The starting design is a helical minibinder of 76 residues, modelled with its third and fourth helices lying across the strands and loops of its target, an acetyltransferase.

Target sequence: MDATVGLFPPFTSDFGRSIRFGRNVFINSGCRFQDQGGLTIGDGALIGHNTVIATLNHAMDPARRADLEPAPVVIGKDVWIGSNSTVTPGVTIGDGAVIGAGSVVTRDIPAGTAAVGSPARVVREVLPG

Starting binder: MPTLEELREYVFKKAPQGLSFEELQELIEQSLEAAEAEQRPRLTKMARMLRRLINSADDKAEDRQMITDQLVDMFN

Predicted structure:
Amino acid sequence: MDATVGLFPPFTSDFGRSIRFGRNVFINSGCRFQDQGGLTIGDGALIGHNTVIATLNHAMDPARRADLEPAPVVIGKDVWIGSNSTVTPGVTIGDGAVIGAGSVVTRDIPAGTAAVGSPARVVREVLPG
Amino acid sequence: MPTLEELREYVFKKAPQGLSFEELQELIEQSLEAAEAEQRPRLTKMARMLRRLINSADDKAEDRQMITDQLVDMFN
């Protein structure tokens, strides 16, 4: 883990070795990342308290529902995920996006946008600053 | 000059009601002024992102509440 990563305990991951951190990442306390399916967190990302990230799906075939399929999550550069949010398997959050606190992100979020809610919906573009 | 802890208490008391954009901008500025050296890089980045949100917003209640909720993260 890069020395520029600020990780505040308590923090839980399933295996801890499938997370790729960029530089200057900050992860607040209480986060739980399921990393078996792959998790990338880009440079400068800010992740608020008690955020859950999932990266495994059950198979779609009901006869095989016990099978787990990897669905990697990608958090872009300079993304801010507000506290108490959930990111579901297979989601990409584009660079510079902001996820409002308490959101459940079930679909990709375009770069440079703000999204909020459960399920999260884009509410606006975030102008470059 | 309020301390970060005093600002935190004020924000937490007011957050359920939402804060005006004017209040949000004042709180951001006060937080940066009150920041200790080890907190300053994180708070500076959060402040920059909050200002972008404010400048992009349409001043609707939903926008104010979303930005208020994100501001609370600066103090957690």

All structures and binding effects here are predicted by computation, and none is measured in a laboratory.

On binder helix 3, M46, M49 and L50 gather around target W80, while S56 hydrogen-bonds to target R124 and L127. On helix 4, M66 meets target A114, Q70 lies against target W80 and G100, and D73 hydrogen-bonds to target S83. Binder D58 and D63 form salt bridges with target R124. Each step makes replacements in the incumbent, the best design so far.

## Step 1: K45N+D73A

K45N+D73A is predicted to be affinity-reducing. In the incumbent, K45 rests on target L46, and D73 bonds to the side chain and backbone of target S83. The variant has no reliable pose. Asparagine shortens one side chain and alanine strips the other of its hydrogen-bonding group, so either could be responsible.

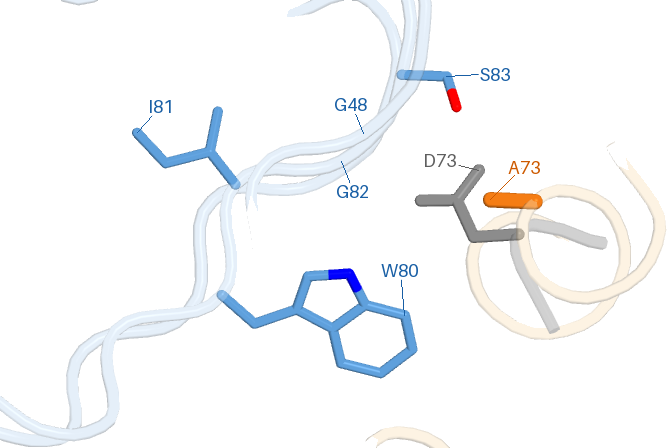
D73A beside target W80, G82 and S83, with the old side chain gray, the new one orange and target residues blue. Dashes in these pictures mark polar contacts in a single prediction; the text counts only contacts that most of the models share.

## Step 2: D69T+D73S

In simulations, D69T+D73S binds about as favorably as the incumbent, which stays. Binder position 69 only grazes target A101 with either residue. S73 gives up the bonds to target S83, and binder D58 loses its salt bridge, so these interactions appear dispensable in this variant.

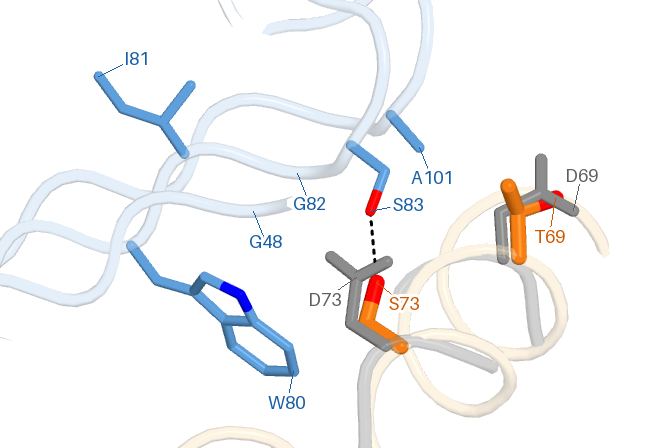
D69T+D73S near target W80, S83 and A101.

## Step 3: D58G+Q70M

In D58G+Q70M, predicted recognition of the target improves, and both replacements are carried forward. Glycine removes the binder loop's salt bridge to target R124. M70 cannot make glutamine's hydrogen bonds to the backbone of target I99 and A101, but extends its packing from target W80 and G100 to G82 and A101. A flexible nonpolar chain may suit this surface, although neither replacement is tested alone.

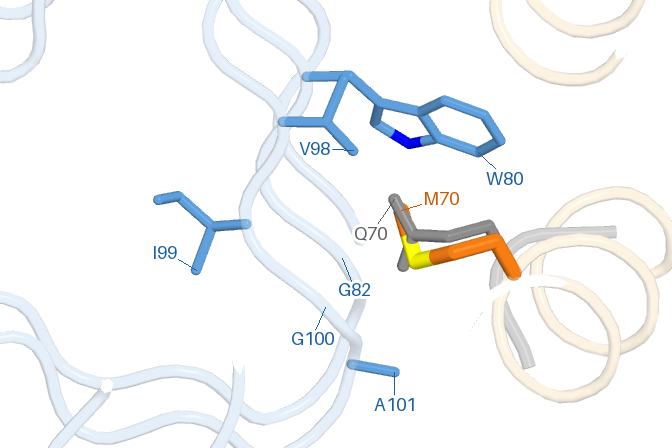
Q70M among target W80, G82, G100 and A101.

## Step 4: S56A+M70R

S56A+M70R is predicted to be strongly affinity-reducing. No trustworthy pose emerges. Alanine lacks the hydroxyl that bonds to the backbone of target L127, while arginine brings a charge to where methionine lay against target W80 and G100. Either is a plausible cost.

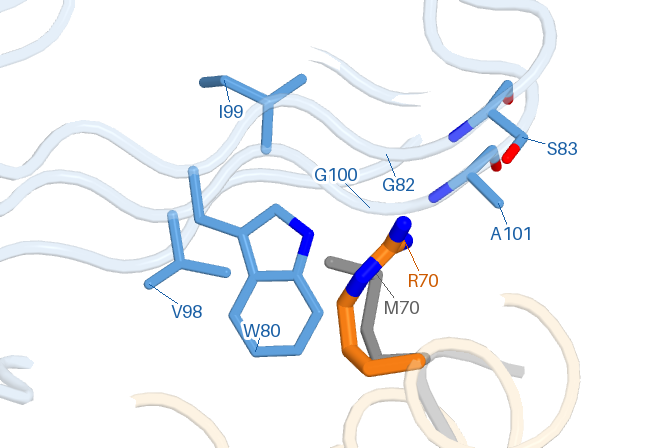
M70R near target W80, G82, G100 and A101.

## Step 5: M66F

In the modelled complex, M66F binds far more favorably than the incumbent and takes its place. Both side chains reach from helix 4 to target V98, G100, A114 and V116. With the same partners, the gain probably comes from a broad, rigid ring covering this nonpolar patch better. Binder M70 also trades contact with target G82 and A101 for V98.

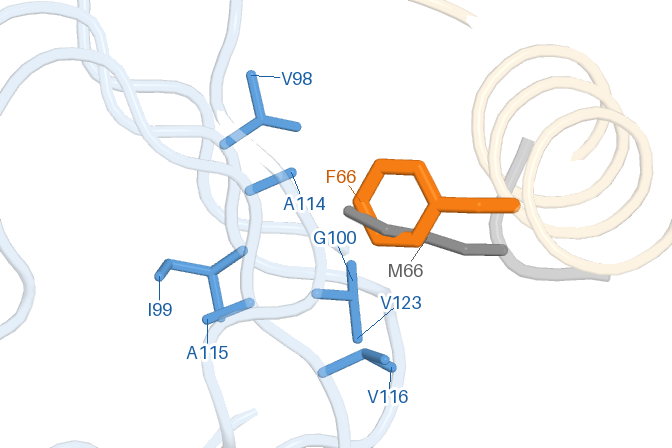
M66F against target V98, G100, A114 and V116.

## Step 6: M1P+G58D

With M1P+G58D, computed recognition is about equal to that of the incumbent, which stays. Binder position 1 makes no lasting target contact. The restored D58 only brushes target R124, without recovering its salt bridge, which suggests that Q70M mattered more in step 3.

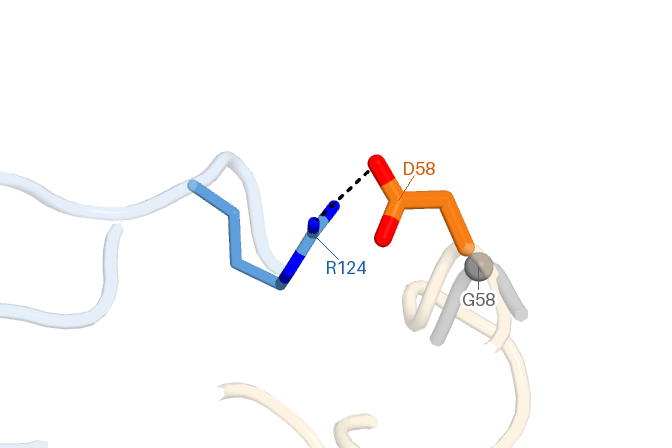
G58D beside target R124.

## Step 7: S56V+F66W

The prediction classes S56V+F66W as strongly affinity-reducing. V56 touches target R124 but loses serine's hydrogen bonds. W66 keeps target A114 and V116 but leaves V98 and G100 for V123, as though the larger ring no longer fits the patch. Binder K60 also comes near the like-charged target R124. The two replacements' costs cannot be separated.

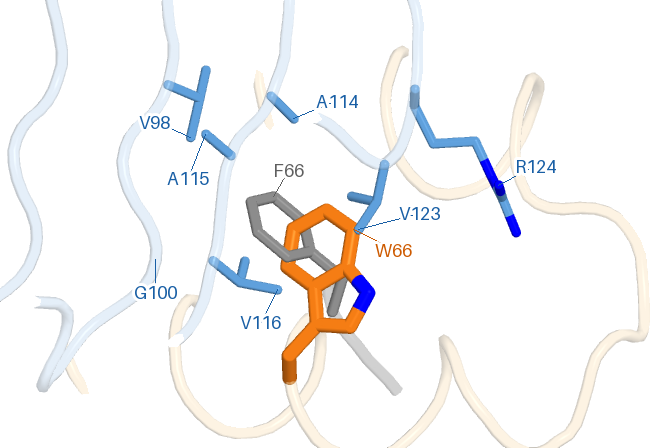
F66W near target V98, A114, V116 and V123.

## Step 8: M1P+E22K

In simulations, M1P+E22K binds far less favorably than the incumbent. Neither position, at the binder's N-terminus and in helix 2, holds a target contact before or after. Elsewhere, binder M46 and L50 leave target W80, while binder R48 and R52 gain polar contacts with target D78. The contacts do not explain what causes this shift.

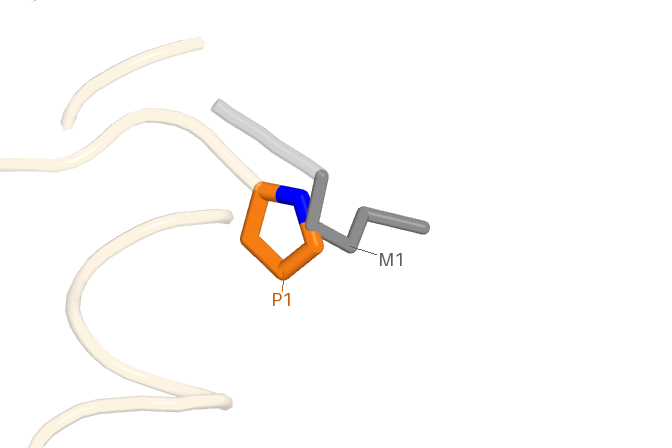
M1P, with the old binder laid onto the new pose and no target residue close enough to draw.

## Step 9: K45F+M49L

In K45F+M49L, predicted recognition is far poorer than in the incumbent. K45 had been bonding to the backbone of target N24 and touching G44 and L46, with binder M49 against target W80. The variant cannot be placed confidently. A ring and a branched chain may fit less well than the long, flexible originals on helix 3.

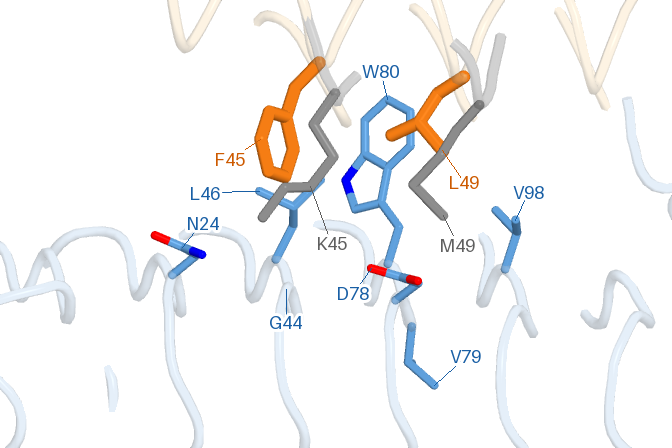
K45F+M49L laid onto the earlier design's pose, near target N24, G44, L46 and W80.

## Step 10: E22K+G58D

E22K+G58D is predicted to be roughly affinity-neutral and is not kept. Binder K22 stays out of the interface, and D58 again only skims target R124. M1P and E22K are thus each tolerated alongside G58D, so neither alone accounts for step 8.

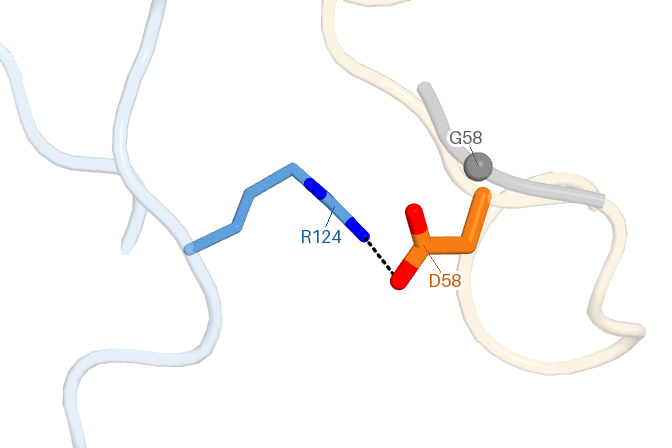
G58D near target R124.

## Step 11: M46A+D73E

As modelled, M46A+D73E binds less favorably than the incumbent. A46 still reaches target W80 but no longer L46. E73 keeps the bonds to target S83 and adds contact with W80 and A101, while binder M70 loses target G100. Thinner packing on helix 3 or crowding by the longer acid could explain the decline.

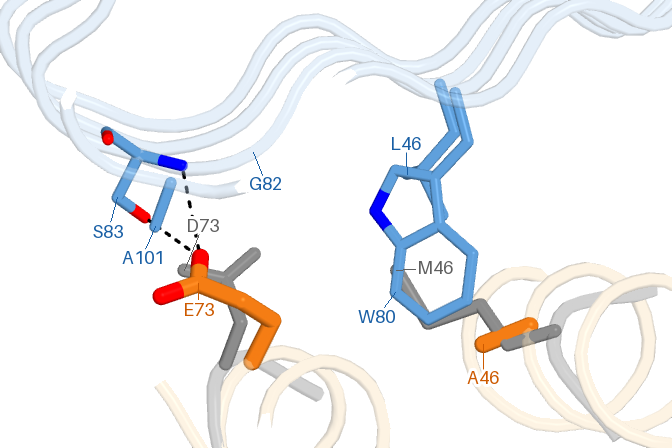
M46A+D73E with target L46, W80, S83 and A101.

## Step 12: Q17E+Q39G

For Q17E+Q39G, expected recognition roughly matches that of the incumbent, which stays. Neither position, in binder helix 1 and a loop, engages the target. Contacts shift elsewhere, including the loss of binder F66's contact with target V98, with little net effect.

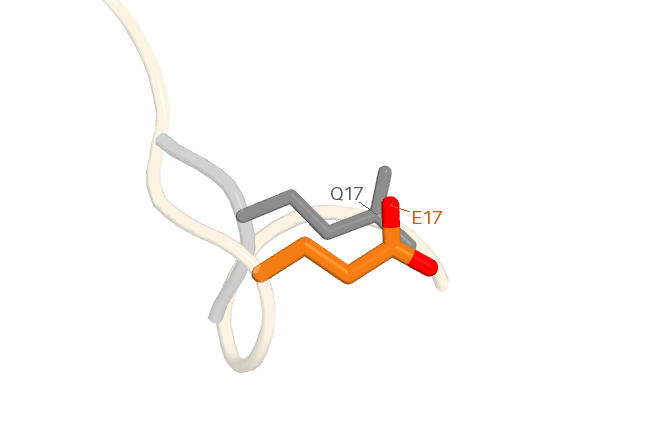
Q17E, with no target residue close enough to draw.

## Step 13: R52Q+M74F

R52Q+M74F is computed to be strongly affinity-reducing. Q52 keeps arginine's contact with target G129 and adds P128, but carries no charge. F74 scarcely meets target W80, where methionine had packed. Either the missing charge or the lost packing may matter.

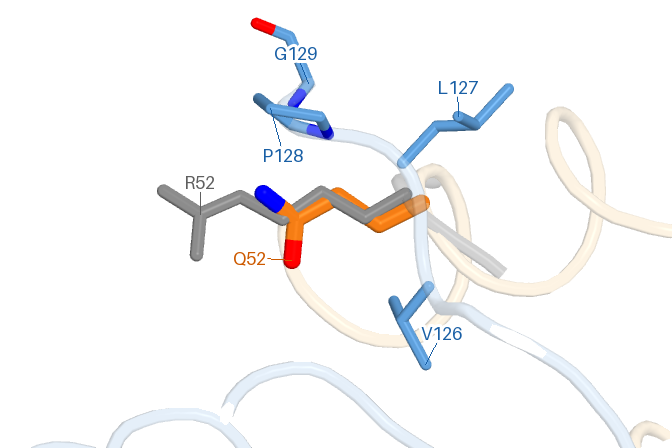
R52Q beside target V126, L127, P128 and G129.

## Step 14: N55H+S56L

In simulations, N55H+S56L binds far less favorably than the incumbent. Binder position 55 loses only a glancing contact with target L127. L56 keeps its backbone bond to target R124 and rests on V126, but cannot make serine's bond to the L127 backbone. This again suggests that the hydroxyl matters.

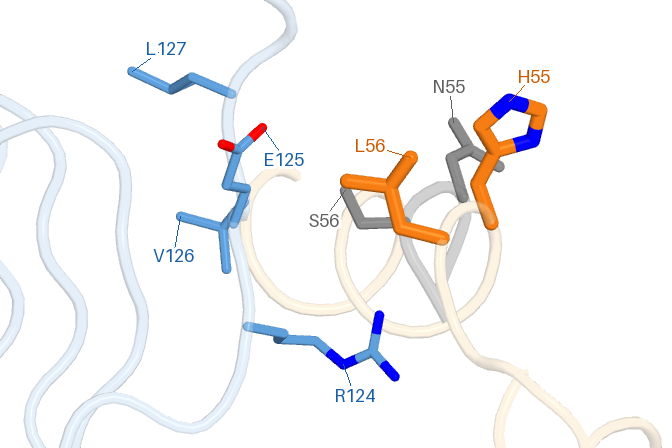
N55H+S56L along target R124, E125, V126 and L127.

## Step 15: M1P+R40S

In M1P+R40S, predicted recognition improves, and the variant becomes the incumbent. Neither loop position has a stable target contact. Near position 40, binder R42 gains packing with target L46 and binder K45 with target D78, while other contacts lapse. The effect appears indirect, and the contacts do not settle its cause.

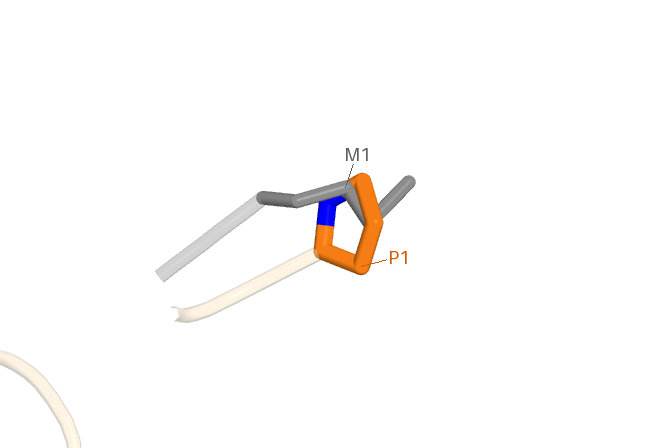
M1P, with the old binder laid onto the new pose and no target residue within drawing range.

## Step 16: R52V

R52V is predicted to be strongly affinity-reducing. R52 had reached from helix 3 to target P128 and G129, and the variant finds no dependable pose. This lone replacement shows that the position matters. Valine's short reach, lack of charge and poor fit to helices could all contribute.

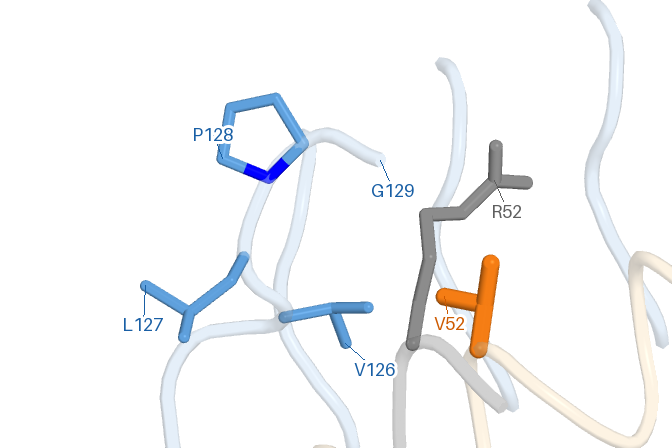
R52V laid onto the earlier design's pose, near target P128 and G129.

## Step 17: A57S+D73L

In the modelled complex, A57S+D73L binds far less favorably than the incumbent. Binder position 57 grazes target R124 either way. L73 exchanges contact with target G82 and the bonds to S83 for packing on A101. Binder M74 also leaves target W80, and binder N76 loses its bond to target H49. Leucine is the likelier cause, perhaps by unseating the end of helix 4.

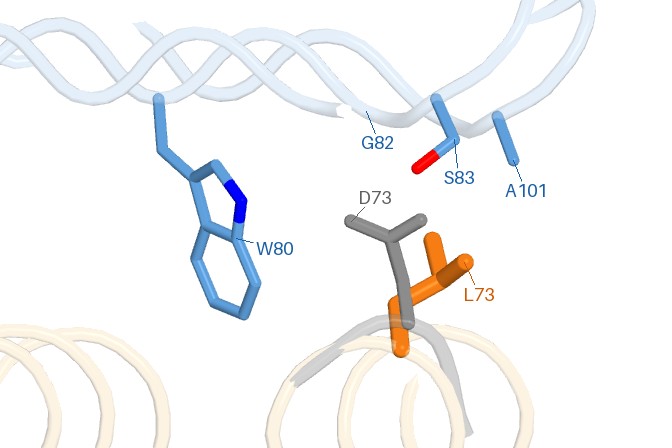
D73L near target W80, G82, S83 and A101.

## Step 18: L19F+A61P

With L19F+A61P, computed recognition is about equal to that of the incumbent, which stays. Neither position, in a binder loop and in helix 4, contacts the target steadily. Binder L53 gains contact with target V126 as binder R42 loses target L46.

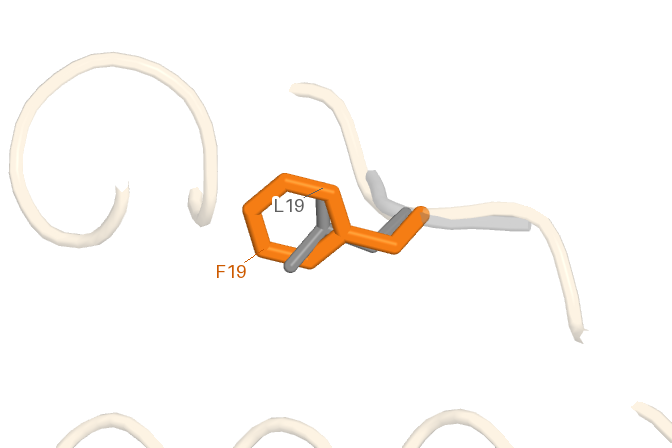
L19F, with no target residue close enough to draw.

## The final design and the target's preferences

The best design is that of step 15. It carries M1P+R40S+D58G+M66F+Q70M and is predicted to bind far better than the start.

Final binder: PPTLEELREYVFKKAPQGLSFEELQELIEQSLEAAEAEQSPRLTKMARMLRRLINSAGDKAEDRQFITDMLVDMFN

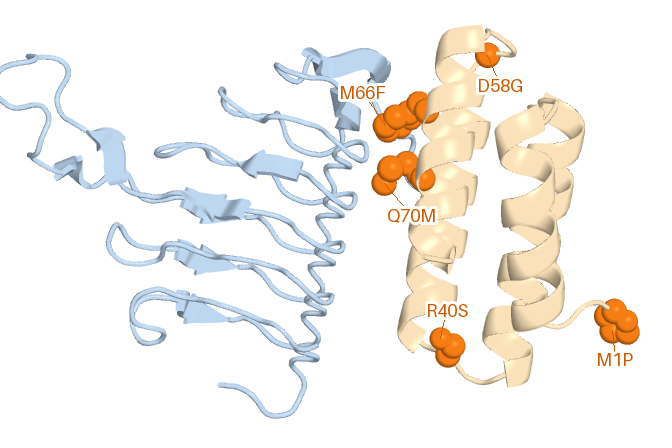
The whole final complex, with the target pale blue, the binder pale orange and side chains that differ from the start as orange spheres.

The predictions favor a nonpolar core of well-matched side chains. The clearest preference is phenylalanine at binder position 66, over target G100, A114 and V116. Around target W80, they favor methionines at binder positions 46, 49, 70 and 74, accompanied by L50.

At the rim, they favor a long, basic R52 by the target's C-terminus and a small hydroxyl at position 56 for the backbone of target L127. They also favor keeping K45 near target G44 and D78, and a short polar residue at 73 facing target S83, where aspartate makes hydrogen bonds and serine is tolerated.

They disfavor valine at binder position 52. On the weaker evidence of paired replacements, they also disfavor nonpolar residues at 56 or 73, tryptophan at 66, arginine at 70, and shorter or stiffer substitutes for the methionines around target W80. Replacements outside the interface are often neutral, but some combinations move predicted binding in either direction.